Designing a nanobody against ClpS

The target is the ATP-dependent Clp protease adapter protein ClpS from an unclassified Symploca.

Target sequence: MSVETIEKRSTARKHAPRYRVLLHNDDFNSMEYVVQVLISTVASLTQPEAVNIMMEAHISGIALVITCAQEHAEFYCETLKNNGLTSTMEPDE

Starting nanobody, numbered sequentially along the chain: QVQLQESGGGSVQAGGSLRLSCVASGSILRISIMDWYRQAPGKQRELVAGINNSGRTRYGDFVKGRFTISRDNAKNTVYLQMDSLKPEDTAVYYCAALVQISPNRVNRYWGHGTQVTVSS

Computed backbone of the complex, before any changes:
Amino acid sequence: MSVETIEKRSTARKHAPRYRVLLHNDDFNSMEYVVQVLISTVASLTQPEAVNIMMEAHISGIALVITCAQEHAEFYCETLKNNGLTSTMEPDE
Amino acid sequence: QVQLQESGGGSVQAGGSLRLSCVASGSILRISIMDWYRQAPGKQRELVAGINNSGRTRYGDFVKGRFTISRDNAKNTVYLQMDSLKPEDTAVYYCAALVQISPNRVNRYWGHGTQVTVSS
């Protein structure tokens, strides 16, 4: 069960579909690189938040990066993959 | 060192159009994202549009199809075509980029901003 009380990072519309962007464990890239990609890709993330996401992915195999509207989630997911990270997205249920 | 230089800002009447450009230069291995943000006086900086190196785009909700982002990878340049401009689009527009500067180093860079003013 992810613990995300991510206050209104997505669109202001209550009925817009929302998606969870997930980061998977990565044994290839350094922890520093993963954090740099996260904070550079998702401008709303602080460095402490990105460190926590990276550590959760490392420890548990998967971590929630952000919940947002589909268009933004697709952008984030593809960008994380384009920078060599493993990312997926799923509907927020 | 990476530098971003915006151009194309100015004054137009409501309903008009402007095209912003931003050129990235310096020690660049690859540009992963090019974004436009804006900030009006007394407001927080907000995303206008972004495009990644695969061509996928995203837009702020206020854009509602009026703006189009595109890029020319050969020139390390991003464009923002702004149509149907409204007075509430008045702001300083900033270019930002996520740049890979070496195989293990990425960073986000910001331009100095260009003023867009839309009069009634």
């Amino acid at each position: 069960m992810s613990v995300e009380t991510i206050e209104k990072r997505s669109t202001a519309r209550k009925h817009a579909p929302r998606y969870r962007v997930l980061l998977h464990n990565d044994d290839f890239n350094s922890m520093e690189y993963v954090v740099q990609v996260l904070i550079s890709t998702v401008a709303s993330l602080t460095q402490p938040e990105a460190v926590n996401i990276m550590m959760e992915a490392h420890i548990s195999g998967i971590a929630l990066v952000i919940t947002c509207a589909q268009e933004h989630a697709e952008f984030y997911c593809e960008t994380l993959k384009n920078n060599g990270l493993t990312s997926t997205m799923e509907p927020d249920e | 060192q990476v530098q971003l230089q915006e151009s194309g800002g100015g004054s137009v009447q409501a309903g008009g159009s402007l095209r912003l450009s931003c050129v990235a230069s310096g020690s660049i291995l690859r540009i992963s994202i090019m974004d436009w943000y804006r900030q009006a006086p007394g407001k927080q900086r907000e995303l206008v549009a972004g495009i990644n190196n695969s061509g996928r785009t995203r837009y702020g909700d206020f854009v509602k199809g009026r703006f189009t982002i595109s890029r020319d990878n050969a020139k390390n340049t991003v464009y923002l075509q702004m149509d149907s401009l409204k007075p509430e689009d008045t702001a300083v527009y900033y270019c930002a980029a996520l740049v890979q500067i070496s195989p293990n180093r990425v960073n986000r860079y910001w331009g100095h901003g260009t003023q867009v003013t839309v009069s009634s």

Every structure and binding outcome here comes from prediction, and none from measurement.

The first design makes the swap L98->Y in the nanobody's CDR3, and it is predicted to underperform the starting sequence, our baseline. L98 rests against target S40 and T41, where a helix gives way to a loop. With tyrosine there, the complex cannot be modelled reliably. The larger ring may fit poorly, but that is only an inference.

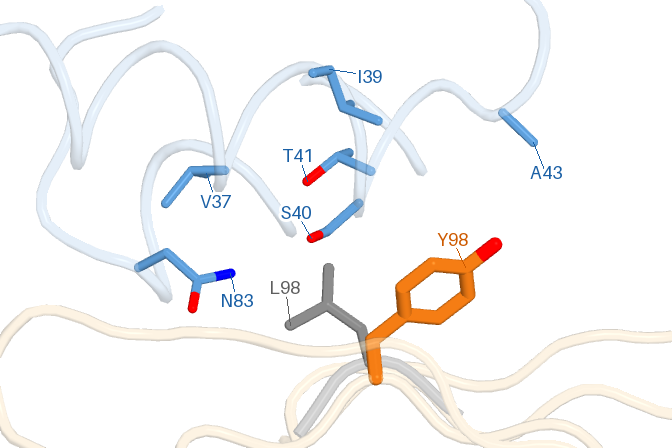
L98->Y near target S40, T41 and N83, with the old side chain gray, the new one orange and target residues blue. Here and below, any dashes link polar atoms that lie close in one sampled model; the text counts only contacts that most of the models share.

Together, N52->Y, T57->G and V106->N severely compromise predicted affinity. In the baseline, CDR2 residue N52 lies against target F75 and hydrogen bonds to E78, while binder T57 only grazes the target. V106, in CDR3, sits against target Y33, Q36 and V37. The variant has no dependable structure, so we cannot separate the costs of added bulk, a looser backbone and a polar group in a packing site.

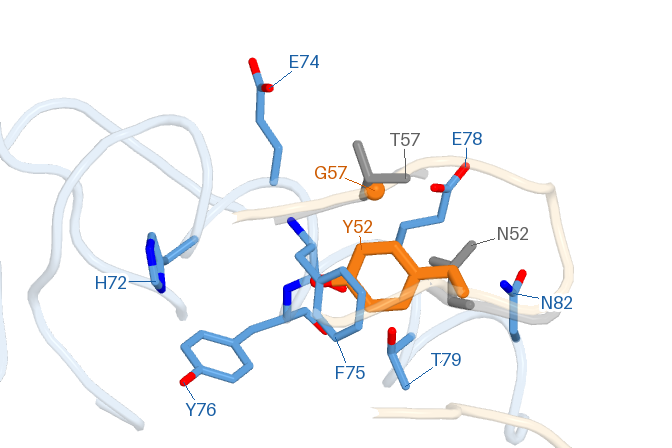
N52->Y and T57->G, laid onto the baseline pose near target H72, F75 and E78.

According to the model, N104->Y likely diminishes binding. This CDR3 asparagine only brushes target Y33. A tyrosine could in principle stack on that ring, but no trustworthy complex emerges, and so faint an original contact does not explain the loss.

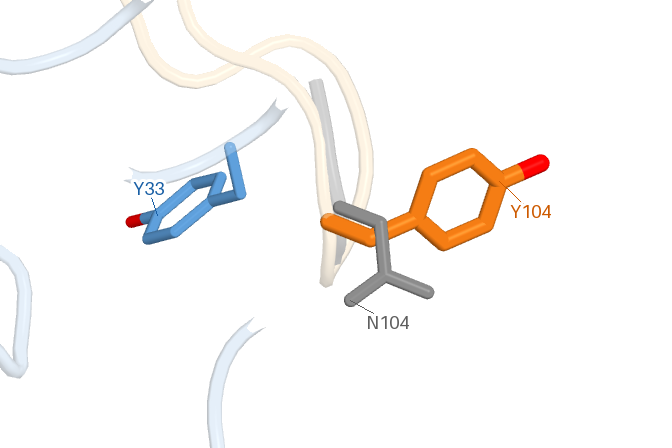
N104->Y beside target Y33.

In predicted binding, L98->A is a step backward from the baseline. Alanine removes most of the side chain that meets target S40 and T41, and the nanobody's placement becomes uncertain. In this sequence, the leucine's packing may be helping to hold CDR3 on the target.

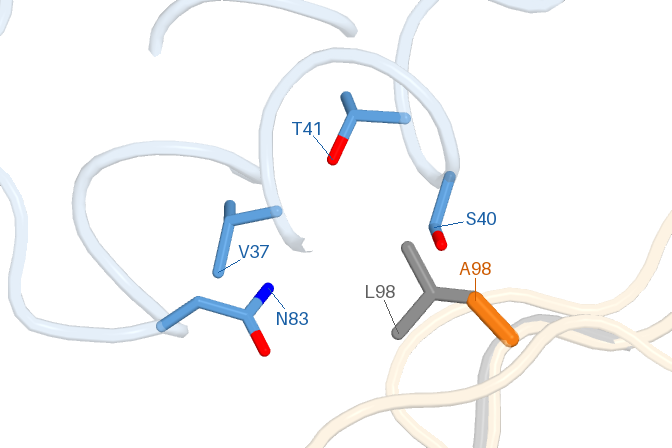
L98->A, laid onto the baseline pose near target V37, S40 and T41.

Relative to the baseline, N53->D with S54->T seems to disfavor complex formation in the model. Both original CDR2 residues hydrogen bond to target N82. One swap adds a negative charge and the other a branching methyl group, but without a reliable structure we cannot say whether those bonds survive or which swap matters.

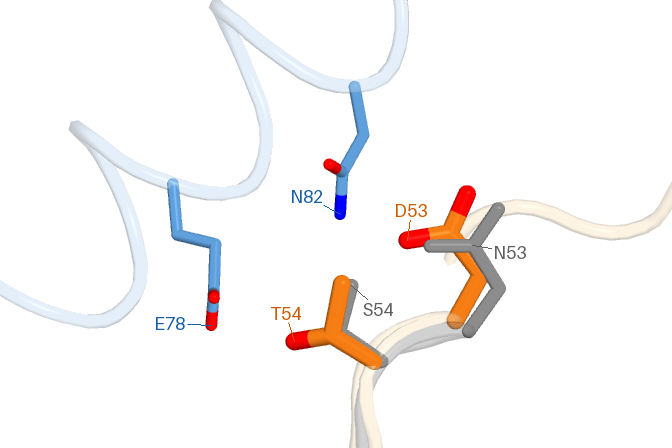
N53->D and S54->T, laid onto the baseline pose beside target E78 and N82.

The combination R58->M, V99->A and I101->L is a large predicted gain for binding, and it becomes the baseline. In CDR2, R58 lies against target E71, H72 and F75. Methionine keeps those neighbors and also reaches Y76, plausibly because a flexible, nonpolar chain suits this aromatic helix face. Binder positions 99 and 101 make no lasting target contact before or after, and binder R30 loses its hydrogen bond to target N83. M58 offers the most visible explanation, but the other swaps could shape CDR3, so none earns the credit alone.

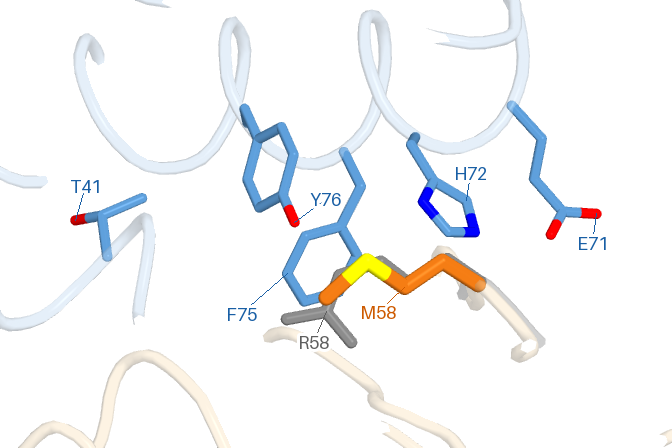
R58->M with target E71, H72, F75 and Y76.

The next design carries S54->T alone, and its predicted standing matches the baseline. Serine now only skims target E78 and N82, whereas threonine hydrogen bonds to E78. An extra bond need not help, since polar groups give up water to form it. The baseline keeps serine.

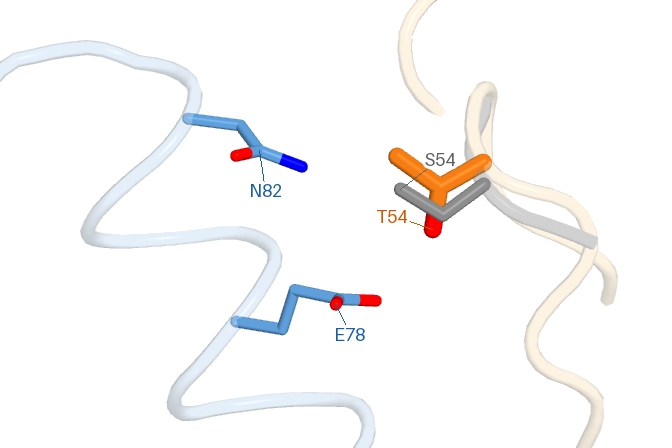
S54->T beside target E78 and N82.

Combining R56->T, M58->L and V106->I sharply lowers predicted affinity. Binder R56 lies along target E74, F75 and E78 and forms salt bridges with both glutamates, which a short, neutral threonine cannot do. The other swaps keep their nonpolar character but change shape at established packing sites. Losing the salt bridges is a reasonable suspect, although the swaps are entangled and the new pose is unresolved.

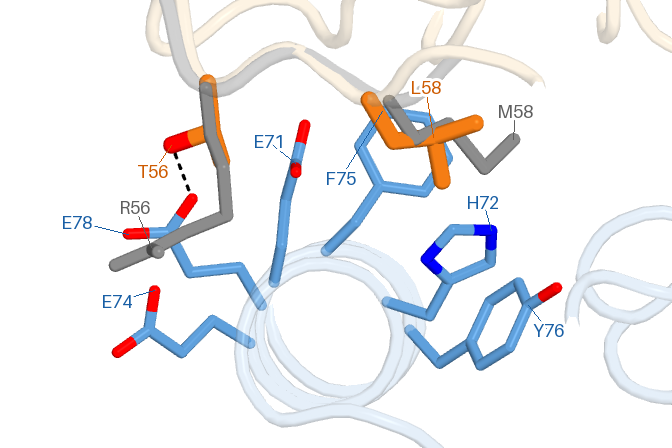
R56->T and M58->L with target H72, E74, F75, Y76 and E78.

From what the model says, N104->Y on the current baseline likely has no effect on binding. Tyrosine makes only glancing contact with target Y33, just as asparagine does, and it is not kept. The same swap hurts the starting sequence, so its effect depends on the rest of the nanobody.

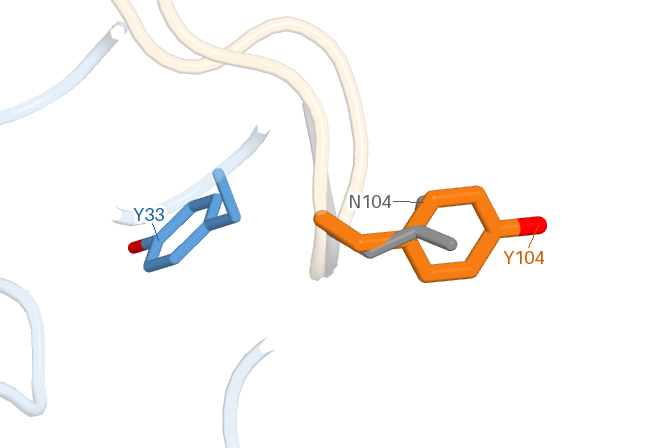
N104->Y next to target Y33.

In computed binding, G50->R, S54->H and L98->F together are a long step backward. Binder G50 lies just within reach of target F75, S54 skims target E78 and N82, and L98 meets target S40 and T41. Every swap adds bulk, so crowding is plausible, but no credible complex is available to show it.

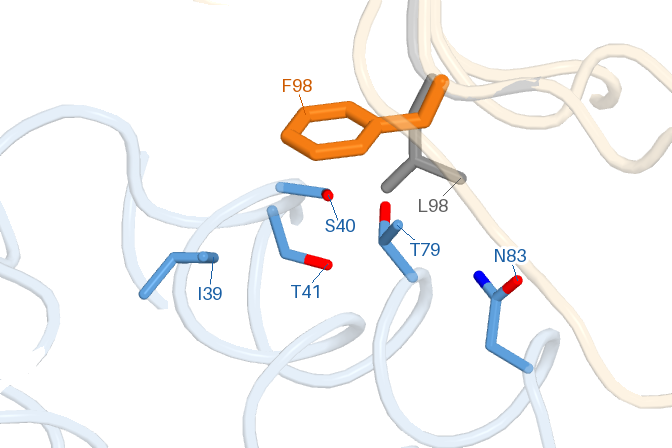
L98->F, laid onto the baseline pose near target S40, T41 and N83.

Compared with the baseline, N52->L with L98->I is predicted to strongly disfavor complex formation. Leucine at 52 touches target F75 and E78 but cannot make asparagine's hydrogen bond to E78. Isoleucine at 98 keeps target S40 and lets go of T41, and binder I33 loses T41 too. The cost may come from the missing bond, the looser packing around T41, or both.

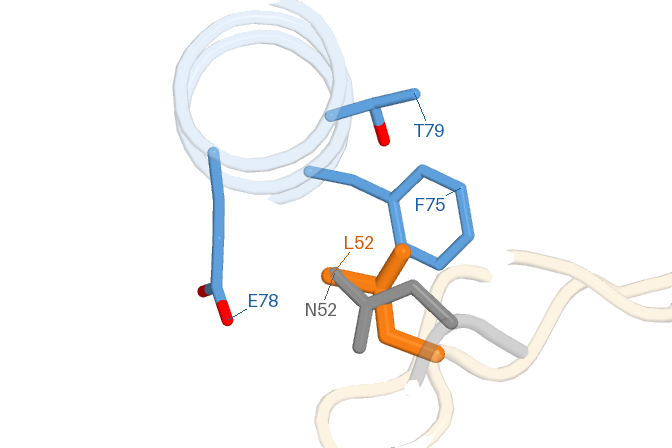
N52->L with target F75, E78 and T79.

The pair S32->Q and R108->H is a large predicted loss for binding. In CDR1, S32 hydrogen bonds to target N83. In CDR3, R108 lies against target S40, with hydrogen bonds involving the backbone of each residue. Glutamine may be too long for the first job and histidine too short for the second, though the variant cannot be placed with confidence.

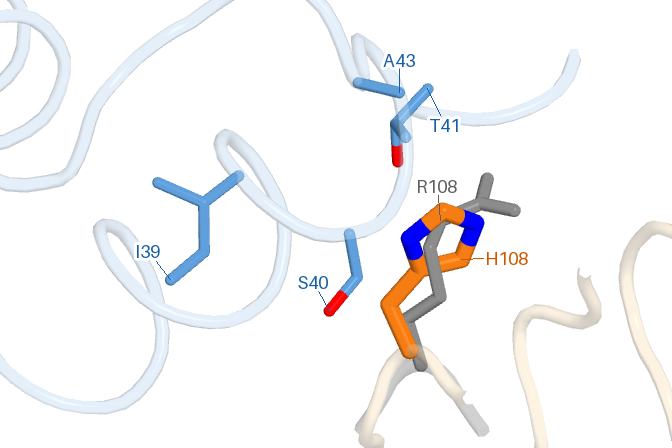
R108->H near target S40, T41 and A43.

With Y59->R, the design is predicted to stand level with the baseline. This CDR2 position hydrogen bonds to target E71 and H72 through its backbone, so those bonds survive the swap. Arginine adds a salt bridge to E71, while binder M58 loses its contact with that glutamate. The changes may cancel, and tyrosine stays.

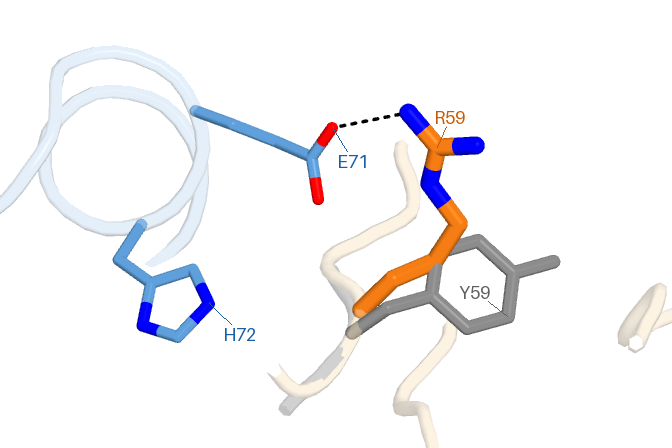
Y59->R beside target E71 and H72.

The swaps S32->Y, R56->G and R108->I greatly compromise modelled affinity. They replace the serine that bonds to target N83, the arginine that pairs with target E74 and E78, and the arginine that holds target S40. No dependable pose results. Disturbing polar contacts in every CDR probably asks too much, but we cannot apportion the damage.

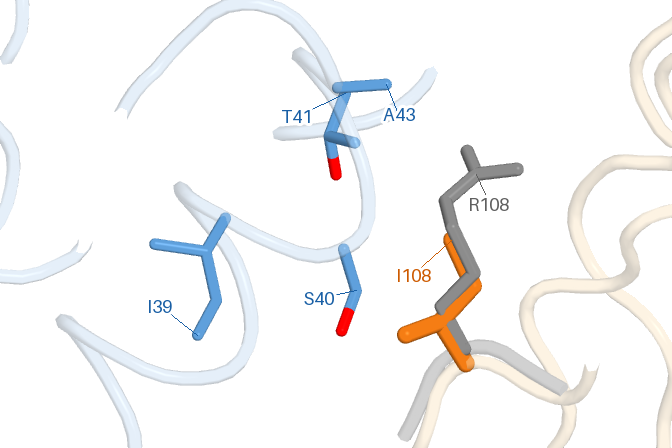
R108->I, laid onto the baseline pose near target S40, T41 and A43.

The model suggests that S32->E likely weakens binding. Serine's hydrogen bond to target N83 disappears, and glutamate only grazes N82 and N83. Here position 32 is tested alone, and the result suggests that a short hydroxyl side chain suits the spacing better than a long, charged one.

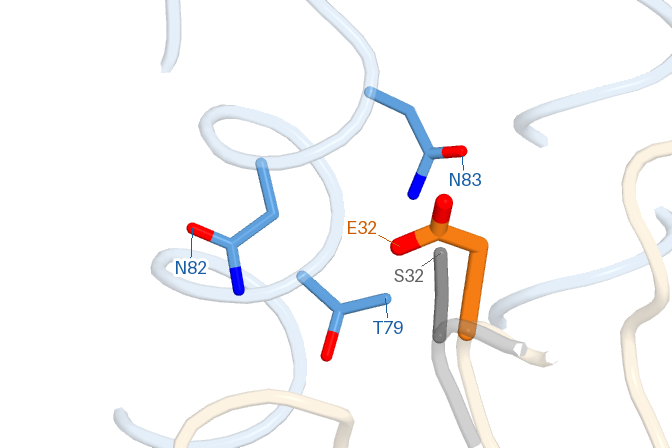
S32->E with target T79, N82 and N83.

For predicted binding, L98->K is a major step back from the baseline. Lysine still meets target S40 and now hydrogen bonds to T41 and N83. Binder S54 also gains a bond to target E78, and binder R108 gains one to the backbone of target T41. However, binder S32 loses its bond to N83. Lysine may displace that partner and pay to bury its charge, a reminder that new hydrogen bonds can accompany a poorer design.

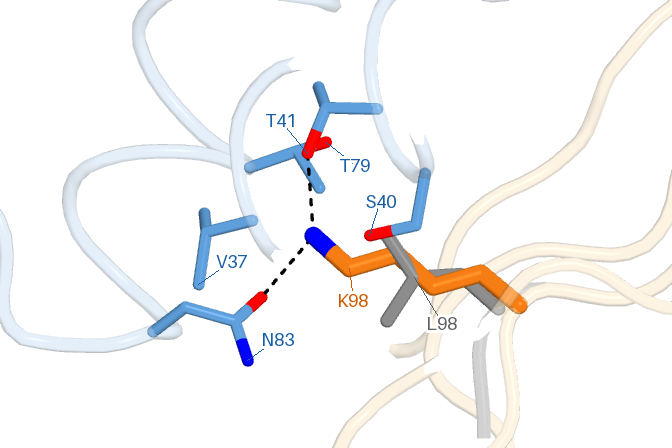
L98->K with target S40, T41 and N83.

Relative to the baseline, N53->D with R105->Y seems to strongly favor the modelled complex, and both swaps are carried forward. Neither outgoing residue has a lasting target contact in that baseline. Now D53 hydrogen bonds to target N82, Y105 lightly touches target Y33, and binder R30 regains its bond to target N83. Aspartate is a good acceptor for an asparagine's amide, which may contribute. Yet N53->D also appears in an earlier losing pair, and neither swap is tested alone, so the gain belongs to the combination.

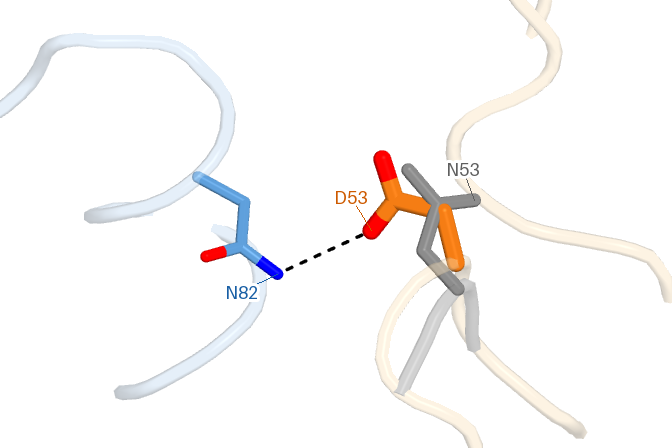
N53->D beside target N82.

The swap V106->W is a heavy loss for predicted binding. Valine fits against target Y33, Q36 and V37, while tryptophan keeps only Y33 of these and reaches toward N83. Farther away, binder Y59 loses its backbone bond to target E71, and binder L98 loses target T41. The large ring probably shifts how the whole nanobody sits.

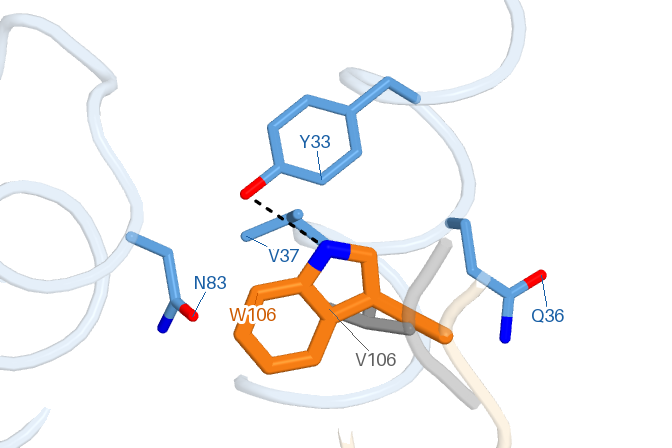
V106->W with target Y33, Q36, V37 and N83.

Made on the current baseline, L98->A is predicted to outperform it, and the swap is kept. Alanine retains target S40 and gives up T41. Meanwhile, binder V106 gains a backbone hydrogen bond to target Q36, and binder R108 reaches target A43, suggesting that the smaller side chain lets CDR3 settle differently. Recall that this swap is harmful in the starting sequence. The intervening changes may support the loop in a way that makes leucine dispensable.

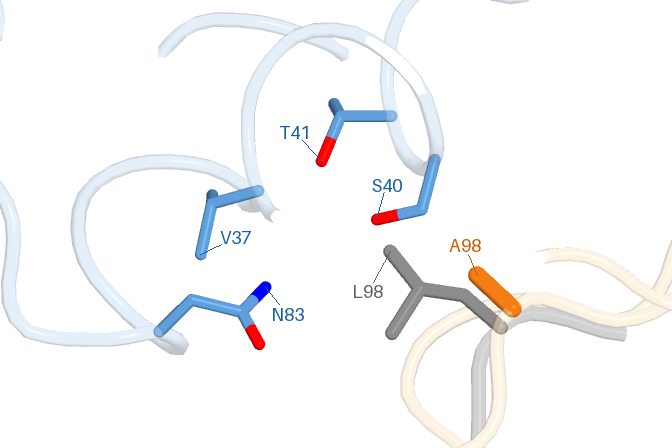
L98->A with target V37, S40 and T41.

This is the best design overall. It carries N53->D, R58->M, L98->A, V99->A, I101->L and R105->Y, and it is predicted to bind far better than the start, with a confidently modelled interface.

Final sequence: QVQLQESGGGSVQAGGSLRLSCVASGSILRISIMDWYRQAPGKQRELVAGINDSGRTMYGDFVKGRFTISRDNAKNTVYLQMDSLKPEDTAVYYCAAAAQLSPNYVNRYWGHGTQVTVSS

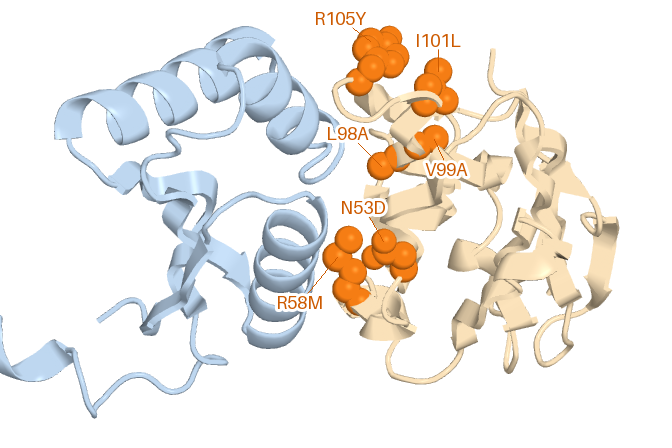
The final complex, with the target pale blue, the nanobody pale orange and side chains that differ from the start as orange spheres.

The predictions favor a binder that covers the target helix around F75 with both packing and polar contacts. On the nanobody, I33 and a flexible, nonpolar M58 provide packing, a long, positive R56 pairs with target E74 and E78, and a small, polar N52 bonds to target E78 and T79. Farther along that helix, short polar side chains at binder 53 and 54 meet target N82, while binder S32 and R30 meet target N83. Binder position 59 bonds through its backbone and tolerates arginine.

At the target's other patch, from Y33 to A43, the predictions favor a compact valine at binder 106, with Y105 against target Q36 and R108 holding target S40. Binder position 98 prefers leucine to alanine at the start, but alanine once the other retained swaps are present. The predictions argue against tyrosine or lysine at 98, tryptophan at 106 and glutamate at 32, and against combinations that replace N52, R56 or R108.